# Mutating a nanobody against the UPF0235 protein CMJ49_00520

The surface covered by the binder comprised an exposed strand, parts of two helices and their adjoining loops. It belonged to the UPF0235 protein CMJ49_00520 from Planctomycetota, and the binder was a 126-residue nanobody. All structures here were modeled, and every effect on binding is a prediction drawn from them, not a measurement.

Target sequence: MPTSPIQPTDTGITLHVKVIPNASRDQIVGPIGDAIKIKVTAPPEAGKANAAVRNLLARALDPPPRNITVQSGSSQPQKRIAVDNITPQQAAALLNLQ

Starting nanobody: QVQLVESGGGLVQAGDSLRLSCAASGRTSIIFLIGWFRQALGKEREFVAVIIWNRGITYYTDSVKGRFTISRDNAKNTVYLQMNSLKPEDTAVYYCARSDYIDYERARDPSNYEYWGQGTQVTVSS

The two are predicted to dock like this:
């Protein structure tokens, strides 16, 4: 059984993602292993893909981008993203993971 | 690889109701927009209604607001357009369309949509 990509925190969740840069469009594809596959148009260079991921998750989950922080994996395709002011249950419903 | 199949069109009189269905099949993103566009003879395809699937948020063009309702059925992977109080100006081919592209500001723009059904004719007589 794959581990959930969503883990609770004191202020919200962390979300495990696998990011594909240089895609033709921004897209939240769905689960892959213990992560969510995300495509962004931004290139992989320093901070560009990370900013695109934060903005894309804000559109999908409706928190403002300031509530979304790349917690680890800044320079790697697999990243952990902190999302504040959302419950694990809310995030799972919005990501169709129930 | 998404396929969209519309049904429920027909010939009706002004004031009647119709319900359109759009059944989706194929592998898709978990977050997407799906909705309805229409094209009257001699006119460009225009936005009617859209739902943001994961959030349930809906948008309508002004001329159908209060008369048309878009809804979804997750279990059947189907979107519906309930069309009440139909008018002759609603006569058009109605298309189901889907976008996996998360750009809600272009939700009303047909160029934002990469998957289209074949269309179903709705004709409303006086």
């Amino acid at each position: 059984m794959p581990t959930s990509p969503i883990q609770p925190t004191d202020t919200g969740i962390t979300l495990h993602v696998k990011v594909i840069p240089n895609a033709s469009r921004d897209q939240i594809v769905g689960p892959i292993g213990d992560a969510i596959k995300i495509k962004v148009t931004a290139p992989p260079e320093a901070g560009k893909a990370n900013a695109a991921v934060r903005n894309l998750l804000a559109r999908a989950l409706d928190p403002p981008p300031r509530n979304i922080t790349v917690q680890s994996g800044s320079s790697q395709p697999q990243k952990r993203i902190a999302v504040d002011n959302i419950t694990p249950q809310q995030a799972a419903a919005l990501l169709n993971l129930q | 690889q998404v396929q969209l199949v519309e049904s429920g069109g027909g010939l009706v009189q002004a004031g009647d109701s119709l319900r359109l269905s759009c059944a989706a099949s194929g592998r898709t993103s978990i977050i997407f927009l799906i909705g309805w566009f229409r094209q009257a003879l001699g006119k460009e395809r225009e936005f009617v209604a859209v739902i943001i699937w994961n959030r349930g948020i809906t948008y309508y063009t002004d001329s159908v607001k209060g008369r048309f309702t878009i809804s979804r059925d997750n279990a059947k992977n189907t979107v519906y357009l309930q069309m009440n109080s139909l008018k002759p100006e609603d006569t058009a081919v109605y298309y189901c369309a889907r976008s996996d592209y998360i750009d809600y500001e272009r939700a009303r723009d047909p160029s934002n949509y990469e998957y289209w059904g074949q269309g179903t004719q709705v004709t409303v007589s006086s």

Residues are numbered sequentially along each chain, without an antibody scheme. The target's strand ran through Gln27, Ile28, Val29 and Gly30, with Arg25 and Asp26 in the preceding loop. One helix supplied Leu56, Arg59 and Ala60, followed by Asp62, and another supplied Leu94 and Leu95. The nanobody met this mixture of hydrophobic and charged groups with its binding loops, CDR1, CDR2 and CDR3. Each step mutated the running best, initially the starting nanobody, and was compared with it.

## 1. Positions 29 and 114

The first step changed serine 29 to alanine in CDR1 and glutamate 114 to arginine in CDR3. Ser29 had rested on target Gln27, while Glu114 had no stable partner. The calculation disfavored the pair and could not place the variant reliably. Losing a hydroxyl or reversing a charge might each have contributed.

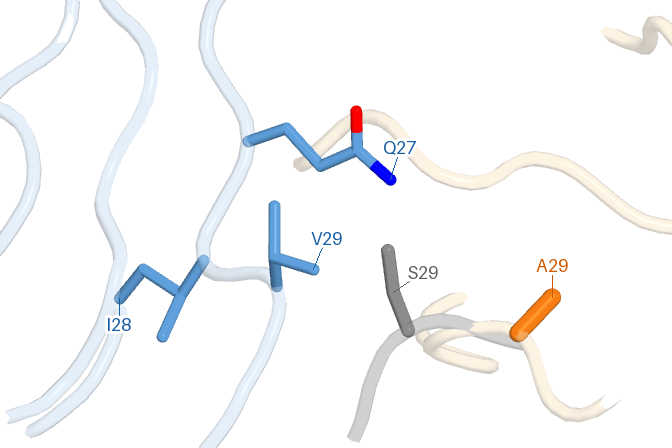
Serine 29 to alanine, overlaid on the earlier pose near target Gln27, Ile28 and Val29, with the old side chain gray, the new one orange and target residues blue. Here and below, any dashes link polar atoms that lie close in one sampled model; the text follows the consensus of the predictions, so the two can differ.

## 2. Positions 104 and 114

Two CDR3 mutations followed, tyrosine 104 to serine and glutamate 114 to methionine. Only the tyrosine had made steady contact, lying against target Arg59. The predicted loss was large, and the binding orientation became uncertain. An aromatic ring can cover an arginine side chain as serine cannot, a possible explanation that the second mutation left unproven.

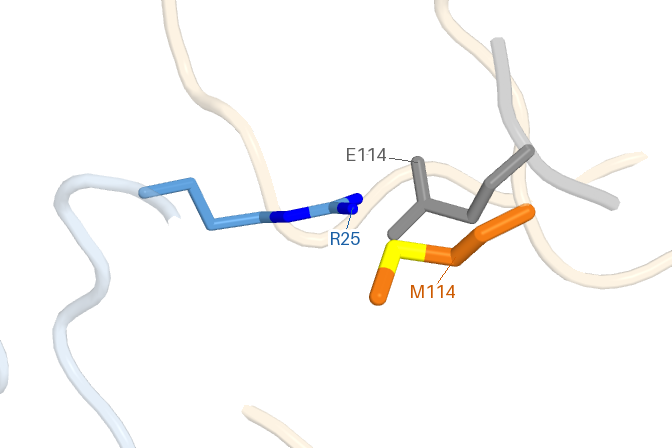
Glutamate 114 to methionine, shown with target Arg25.

## 3. Positions 30 and 55

This step changed isoleucine 30 to phenylalanine in CDR1 and arginine 55 to isoleucine in CDR2. Ile30 had nestled against target Ile28, Val29, Gly30 and Leu95, sharing a backbone hydrogen bond with Val29. Arg55 had formed a salt bridge with target Asp62 and a hydrogen bond to the Arg59 backbone. The variant was a far poorer predicted binder, with no dependable placement. The ring may have been too bulky, and isoleucine could reproduce neither of arginine's polar interactions.

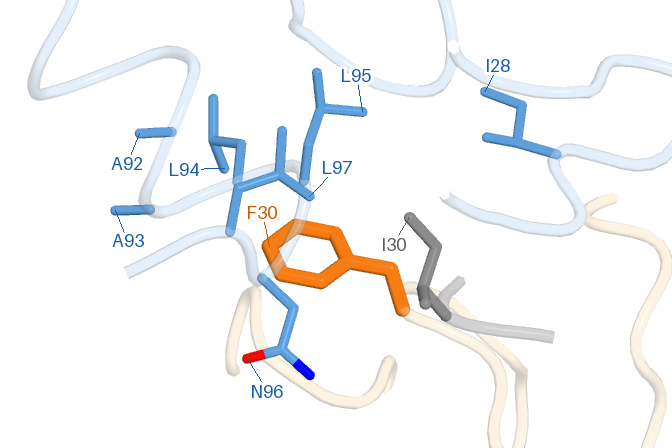
Isoleucine 30 to phenylalanine, overlaid on the earlier pose near target Ile28, Leu94, Leu95 and Leu97.

## 4. Positions 100 and 104

In CDR3, the mutations were aspartate 100 to valine and tyrosine 104 to tryptophan. The old residues had touched target Gln27 and Arg59, respectively. The variant scored below the running best, and its position on the target was doubtful. Retaining an aromatic ring was therefore insufficient in this pairing.

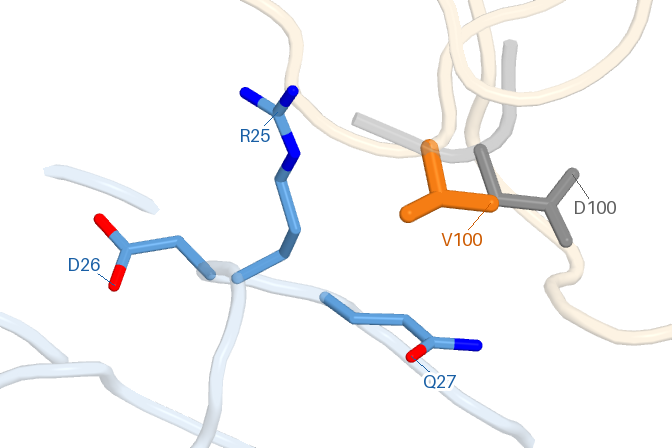
Aspartate 100 to valine beside target Arg25, Asp26 and Gln27.

## 5. Positions 30 and 101

Next came isoleucine 30 to valine, at the contact with the target's strand and Leu95, and tyrosine 101 to isoleucine, where CDR3 had leaned on target Arg25. A predicted loss followed, without a trustworthy model of the complex. Valine may have underfilled the space at position 30, although the two effects could not be separated.

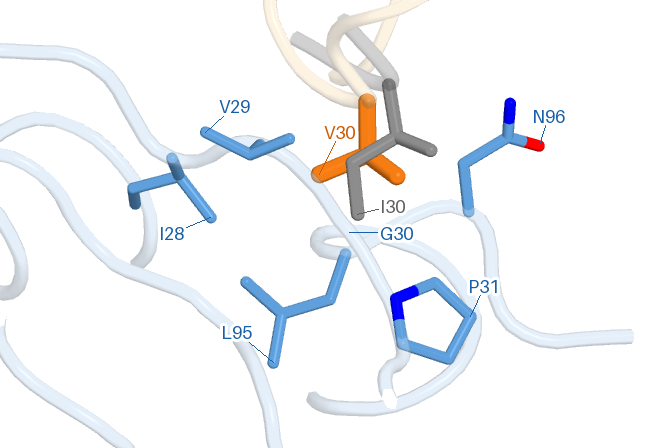
Isoleucine 30 to valine among target Ile28, Val29, Gly30 and Leu95.

## 6. Positions 101 and 110

This step changed tyrosine 101 to serine and proline 110 to glutamate, both in CDR3. The tyrosine had lain on target Arg25, and the proline had no regular contact. The calculation favored the variant, which became the running best. Ser101 only grazed target Arg25 and Asp26, and Glu110 found no steady partner, but binder Ser99 gained a hydrogen bond to Arg25. Removing the ring or the proline may have let the loop settle differently.

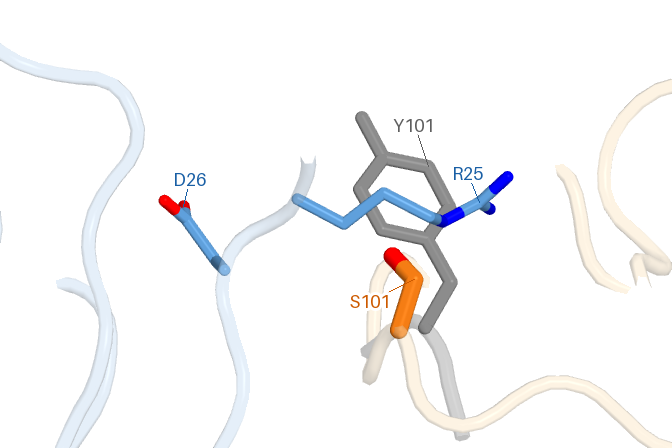
Tyrosine 101 to serine beside target Arg25 and Asp26.

## 7. Positions 55 and 102

The mutations were arginine 55 to serine and isoleucine 102 to valine. Arg55 had paired with target Asp62, while Ile102 in CDR3 had contacted target Leu56 and Arg59, hydrogen-bonding to the latter through its own backbone. The variant scored far below the running best and could not be positioned with confidence. Loss of the salt bridge was a plausible cause, since serine is short and uncharged.

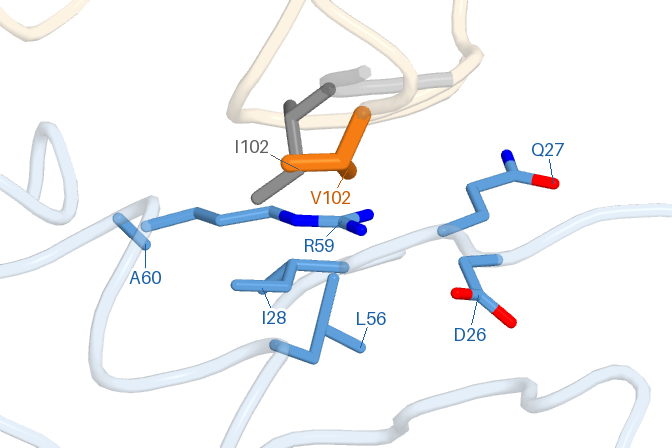
Isoleucine 102 to valine near target Ile28, Leu56 and Arg59.

## 8. Positions 101 and 111

Here the changes were serine 101 to tyrosine and serine 111 to aspartate. Both CDR3 serines had brushed target Arg25, and Ser101 also Asp26. The result was a poorer predicted binder. Tyr101 again lay on Arg25, while Asp111 had no lasting contact. The binder lost hydrogen bonds from Ser99 to target Arg25 and from Thr28 to target Gln27, along with Ile102's packing against target Arg59. The ring's contact may thus have come at its neighbors' expense, though Asp111 could share responsibility.

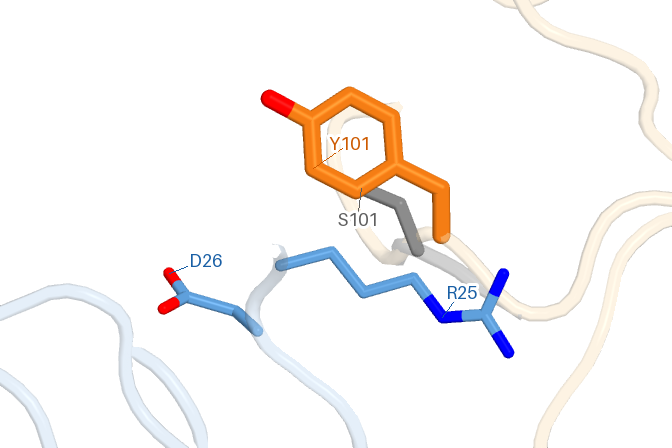
Serine 101 to tyrosine beside target Arg25 and Asp26.

## 9. Positions 100 and 102

This step combined aspartate 100 to asparagine with isoleucine 102 to proline. Asp100 had touched target Gln27, and Ile102 target Leu56 and Arg59. The calculation strongly disfavored the pair and gave no reliable arrangement. Proline restricts the backbone and lacks an amide hydrogen, so it may have distorted a segment that hydrogen-bonded to the target.

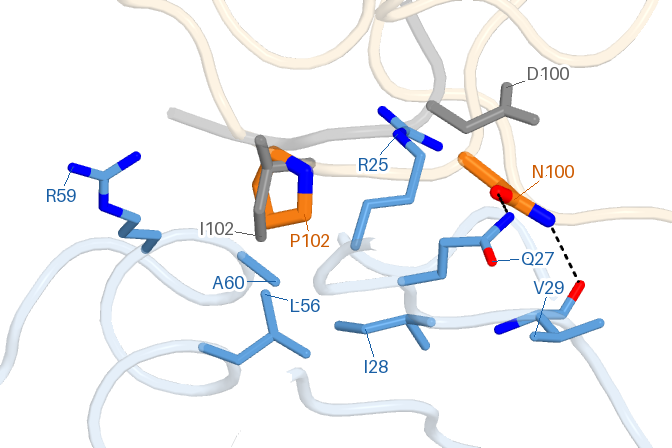
Isoleucine 102 to proline and aspartate 100 to asparagine near target Gln27, Ile28, Leu56 and Arg59.

## 10. Positions 28 and 102

The mutations were threonine 28 to tryptophan in CDR1 and isoleucine 102 to leucine. Thr28's backbone had bonded to target Gln27, and Ile102 had met target Leu56 and Arg59. The variant scored below the running best. Trp28 merely skimmed target Val29. Leu102 contacted target Ile28 and Leu56, kept the hydrogen bond to Arg59 and added a backbone pairing with Asp26. The lost Gln27 bond or the largely unused tryptophan may have mattered, but the contacts gave no clear explanation.

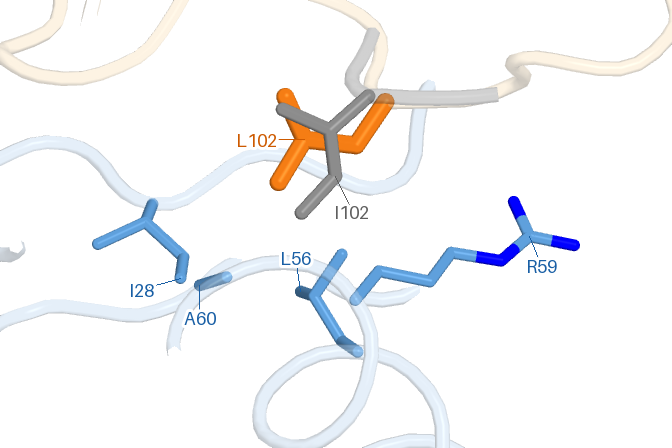
Isoleucine 102 to leucine near target Ile28, Leu56, Arg59 and Ala60.

## 11. Positions 28 and 55

The change of threonine 28 to tryptophan recurred, now with arginine 55 to asparagine. The old residues had bonded to target Gln27 and to target Arg59 and Asp62, respectively. This was a predicted loss, and the placement was uncertain. Because Trp28 had allowed a defined complex in step 10, suspicion for that uncertainty fell on asparagine, which lacks arginine's reach and charge.

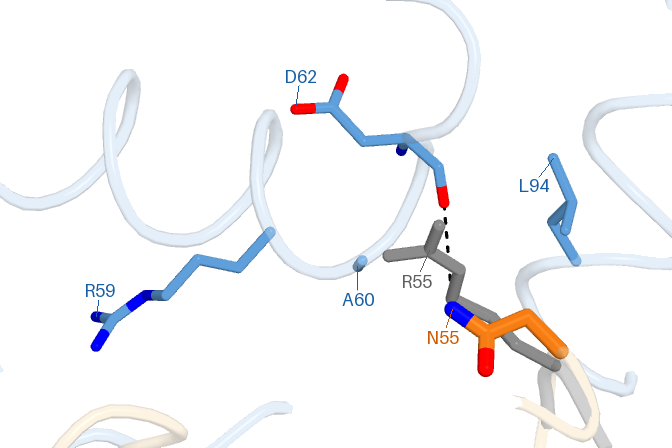
Arginine 55 to asparagine near target Arg59, Ala60, Asp62 and Leu94.

## 12. Positions 31 and 102

This step changed isoleucine 31 to valine in CDR1 and isoleucine 102 to valine. Ile31 had rested on target Ile28, and Ile102 on target Leu56 and Arg59. The variant was a better predicted binder and became the running best. Val31 retained its contact. Val102 lay against target Gln27, Ile28 and Leu56, kept the Arg59 hydrogen bond and paired its backbone with Asp26. Binder Ile30 reached target Leu97 and binder Glu114 reached target Arg25, although Ser99 lost its bond there. The smaller side chains may together have permitted a closer fit, which also pointed to Ser55 as the likelier problem in step 7.

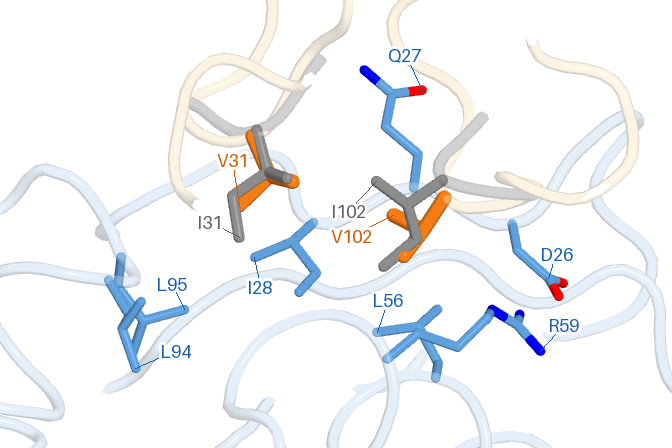
Isoleucine 102 to valine and isoleucine 31 to valine near target Asp26, Gln27, Ile28, Leu56 and Arg59.

## 13. Positions 28 and 102

The mutations were threonine 28 to serine, at the backbone bond to target Gln27, and valine 102 to glutamate, between the target's strand and Leu56. The calculation disfavored them. Ser28 scarcely touched target Val29. Glu102 formed a salt bridge with target Arg59 and still met Ile28 and Leu56, but lost the Asp26 pairing. Binder Ser29 rearranged its contacts, and Ser99 regained its bond to target Arg25 as Glu114 stopped packing there. The cost of placing a charge beside hydrophobic residues may have outweighed the new bridge.

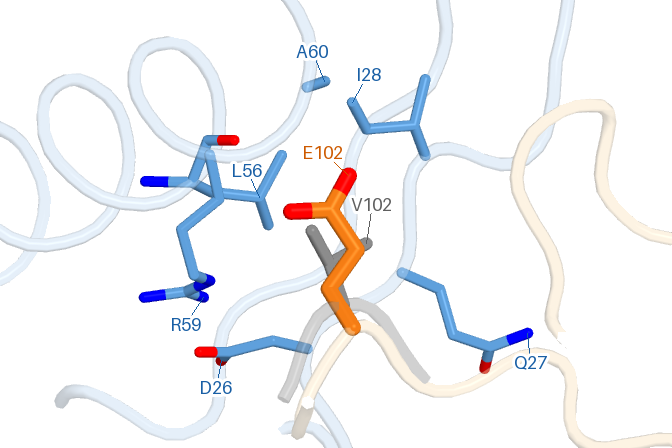
Valine 102 to glutamate near target Asp26, Ile28, Leu56 and Arg59.

## 14. Positions 31 and 102

Next came valine 31 to alanine and valine 102 to isoleucine. Both valines had touched target Ile28, and Val102 had also bonded to Asp26 and Arg59. A large predicted loss resulted. Ala31 still reached Ile28, but Ile102 lay against target Leu56, Arg59 and Ala60 without either backbone bond. Binder Tyr104 gained a hydrogen bond to the Arg59 backbone, while Ile30 lost target Leu97. CDR3 appeared to have shifted from the strand toward the helix, through either mutation or both.

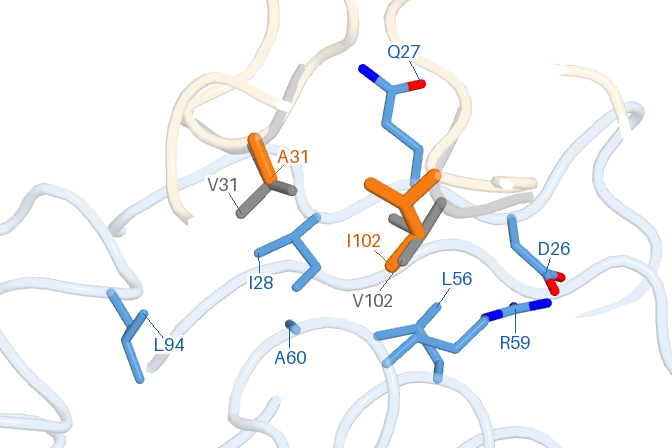
Valine 102 to isoleucine and valine 31 to alanine near target Ile28, Leu56, Arg59 and Ala60.

## 15. Positions 100 and 114

This step changed aspartate 100 to glutamine and glutamate 114 to tryptophan. Asp100 had contacted target Gln27, and Glu114 by now formed a salt bridge with target Arg25. The variant scored far below the running best, with no convincing orientation. Both mutations removed negative charge near that arginine, a plausible source of the loss.

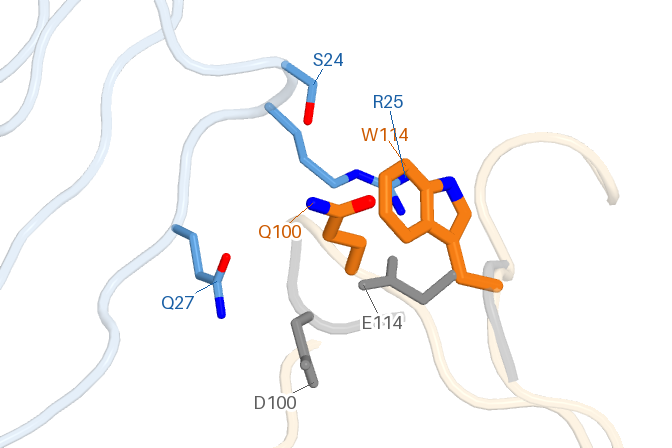
Glutamate 114 to tryptophan and aspartate 100 to glutamine, overlaid on the earlier pose near target Ser24, Arg25 and Gln27.

## 16. Positions 30 and 32

In CDR1, the mutations were isoleucine 30 to threonine and phenylalanine 32 to leucine. Ile30 had paired its backbone with the target's strand and contacted Leu95 and Leu97, whereas Phe32 had only grazed target Asn96. The pair was heavily disfavored by the calculation, and the complex was poorly defined. A smaller, polar threonine probably suited the hydrophobic patch less well, though Phe32 might also have supported the loop.

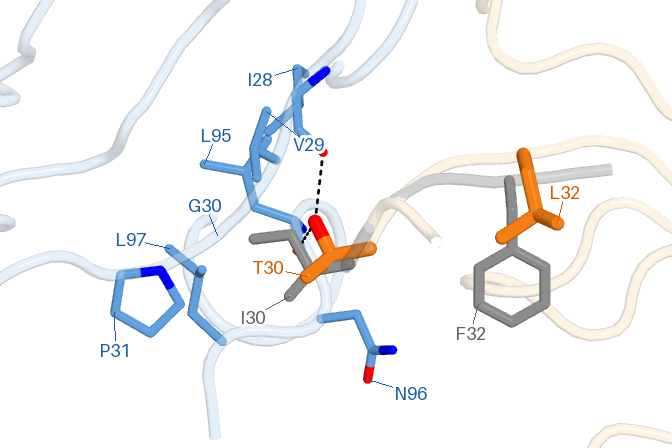
Isoleucine 30 to threonine and phenylalanine 32 to leucine near target Ile28, Val29, Leu95, Asn96 and Leu97.

## 17. Positions 28 and 109

The changes were threonine 28 to glycine and aspartate 109 to serine. Thr28's backbone had bonded to target Gln27, while Asp109 in CDR3 had no steady partner. The variant brought a predicted gain and became the running best. Gly28 lightly touched target Val29, and Ser109 stayed unengaged. Binder Ser29 traded its packing on target Gln27 and its bond to the Ile28 backbone for a hydrogen bond to Gln27 and contact with Val29. Binder Asp100 lost its Gln27 contact. Glycine's flexibility may have eased CDR1 into place, but these exchanges did not clearly explain the gain.

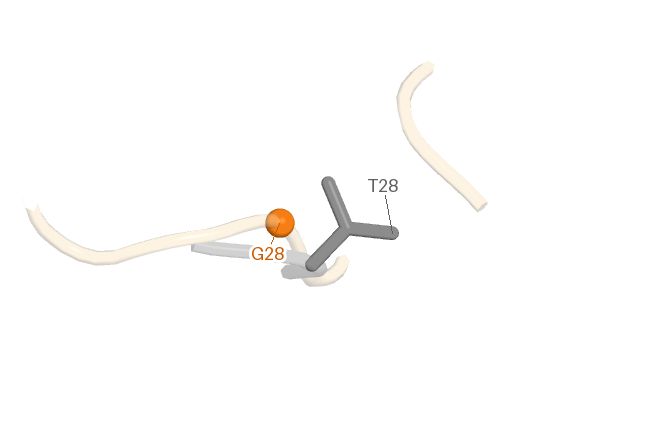
Threonine 28 to glycine, with no target residue close enough to be drawn.

## 18. Positions 29 and 114

This step combined serine 29 to isoleucine with glutamate 114 to tryptophan. Ser29 had hydrogen-bonded to target Gln27 and touched Val29, and Glu114 had paired with target Arg25. The variant was a much poorer predicted binder that could not be placed securely. Neither new side chain could reproduce the polar interaction it replaced, so both may have contributed.

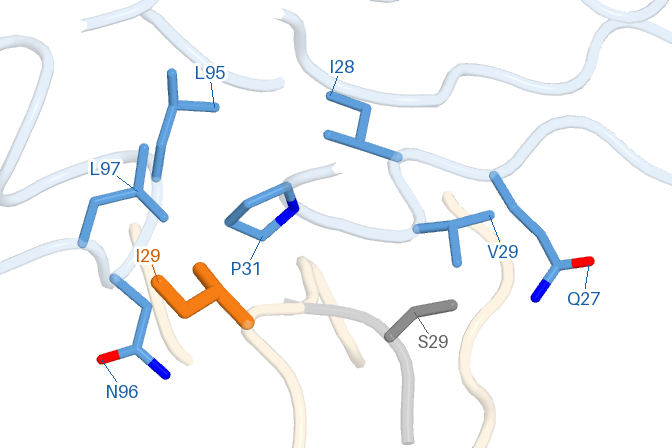
Serine 29 to isoleucine, overlaid on the earlier pose near target Gln27, Ile28, Val29 and Leu95.

## The resulting design and the target's preferences

The best design was that of step 17, which carried Gly28, Val31, Ser101, Val102, Ser109 and Glu110. It scored far above the starting nanobody, and its interface was predicted with confidence.

Final nanobody: QVQLVESGGGLVQAGDSLRLSCAASGRGSIVFLIGWFRQALGKEREFVAVIIWNRGITYYTDSVKGRFTISRDNAKNTVYLQMNSLKPEDTAVYYCARSDSVDYERARSESNYEYWGQGTQVTVSS

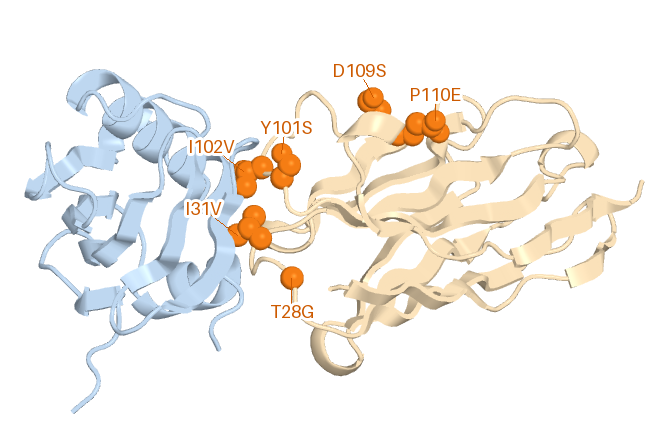
The final complex, with the target pale blue, the binder pale orange and side chains that differ from the start as orange spheres.

Because mutations came in pairs, preferences at individual positions remained inferences. The predictions favored a hydrophobic center with backbone bonds along the target's strand. Binder Ile30 paired with target Ile28 and Val29 while reaching Leu95 and Leu97. Compact valines at binder positions 31 and 102 flanked target Ile28, with Val102 also touching Leu56 and bonding to Asp26 and Arg59.

Around that center, the predictions favored complementary charges, with binder Arg55 facing target Asp62 and binder Glu114 facing target Arg25. The nanobody's Ser29 bonded to target Gln27, its Tyr104 covered target Arg59, and its Asn54, never varied, bonded to the backbone of target Leu94.

Small residues at binder positions 28 and 101 accompanied predicted gains, although serine at 28 did not. The changes to avoid, judging from the disfavored pairs, were resizing or adding polarity at position 30, removing the charge at 55 or 114, placing proline or a charge at 102, and replacing Ser29, Asp100 or Tyr104.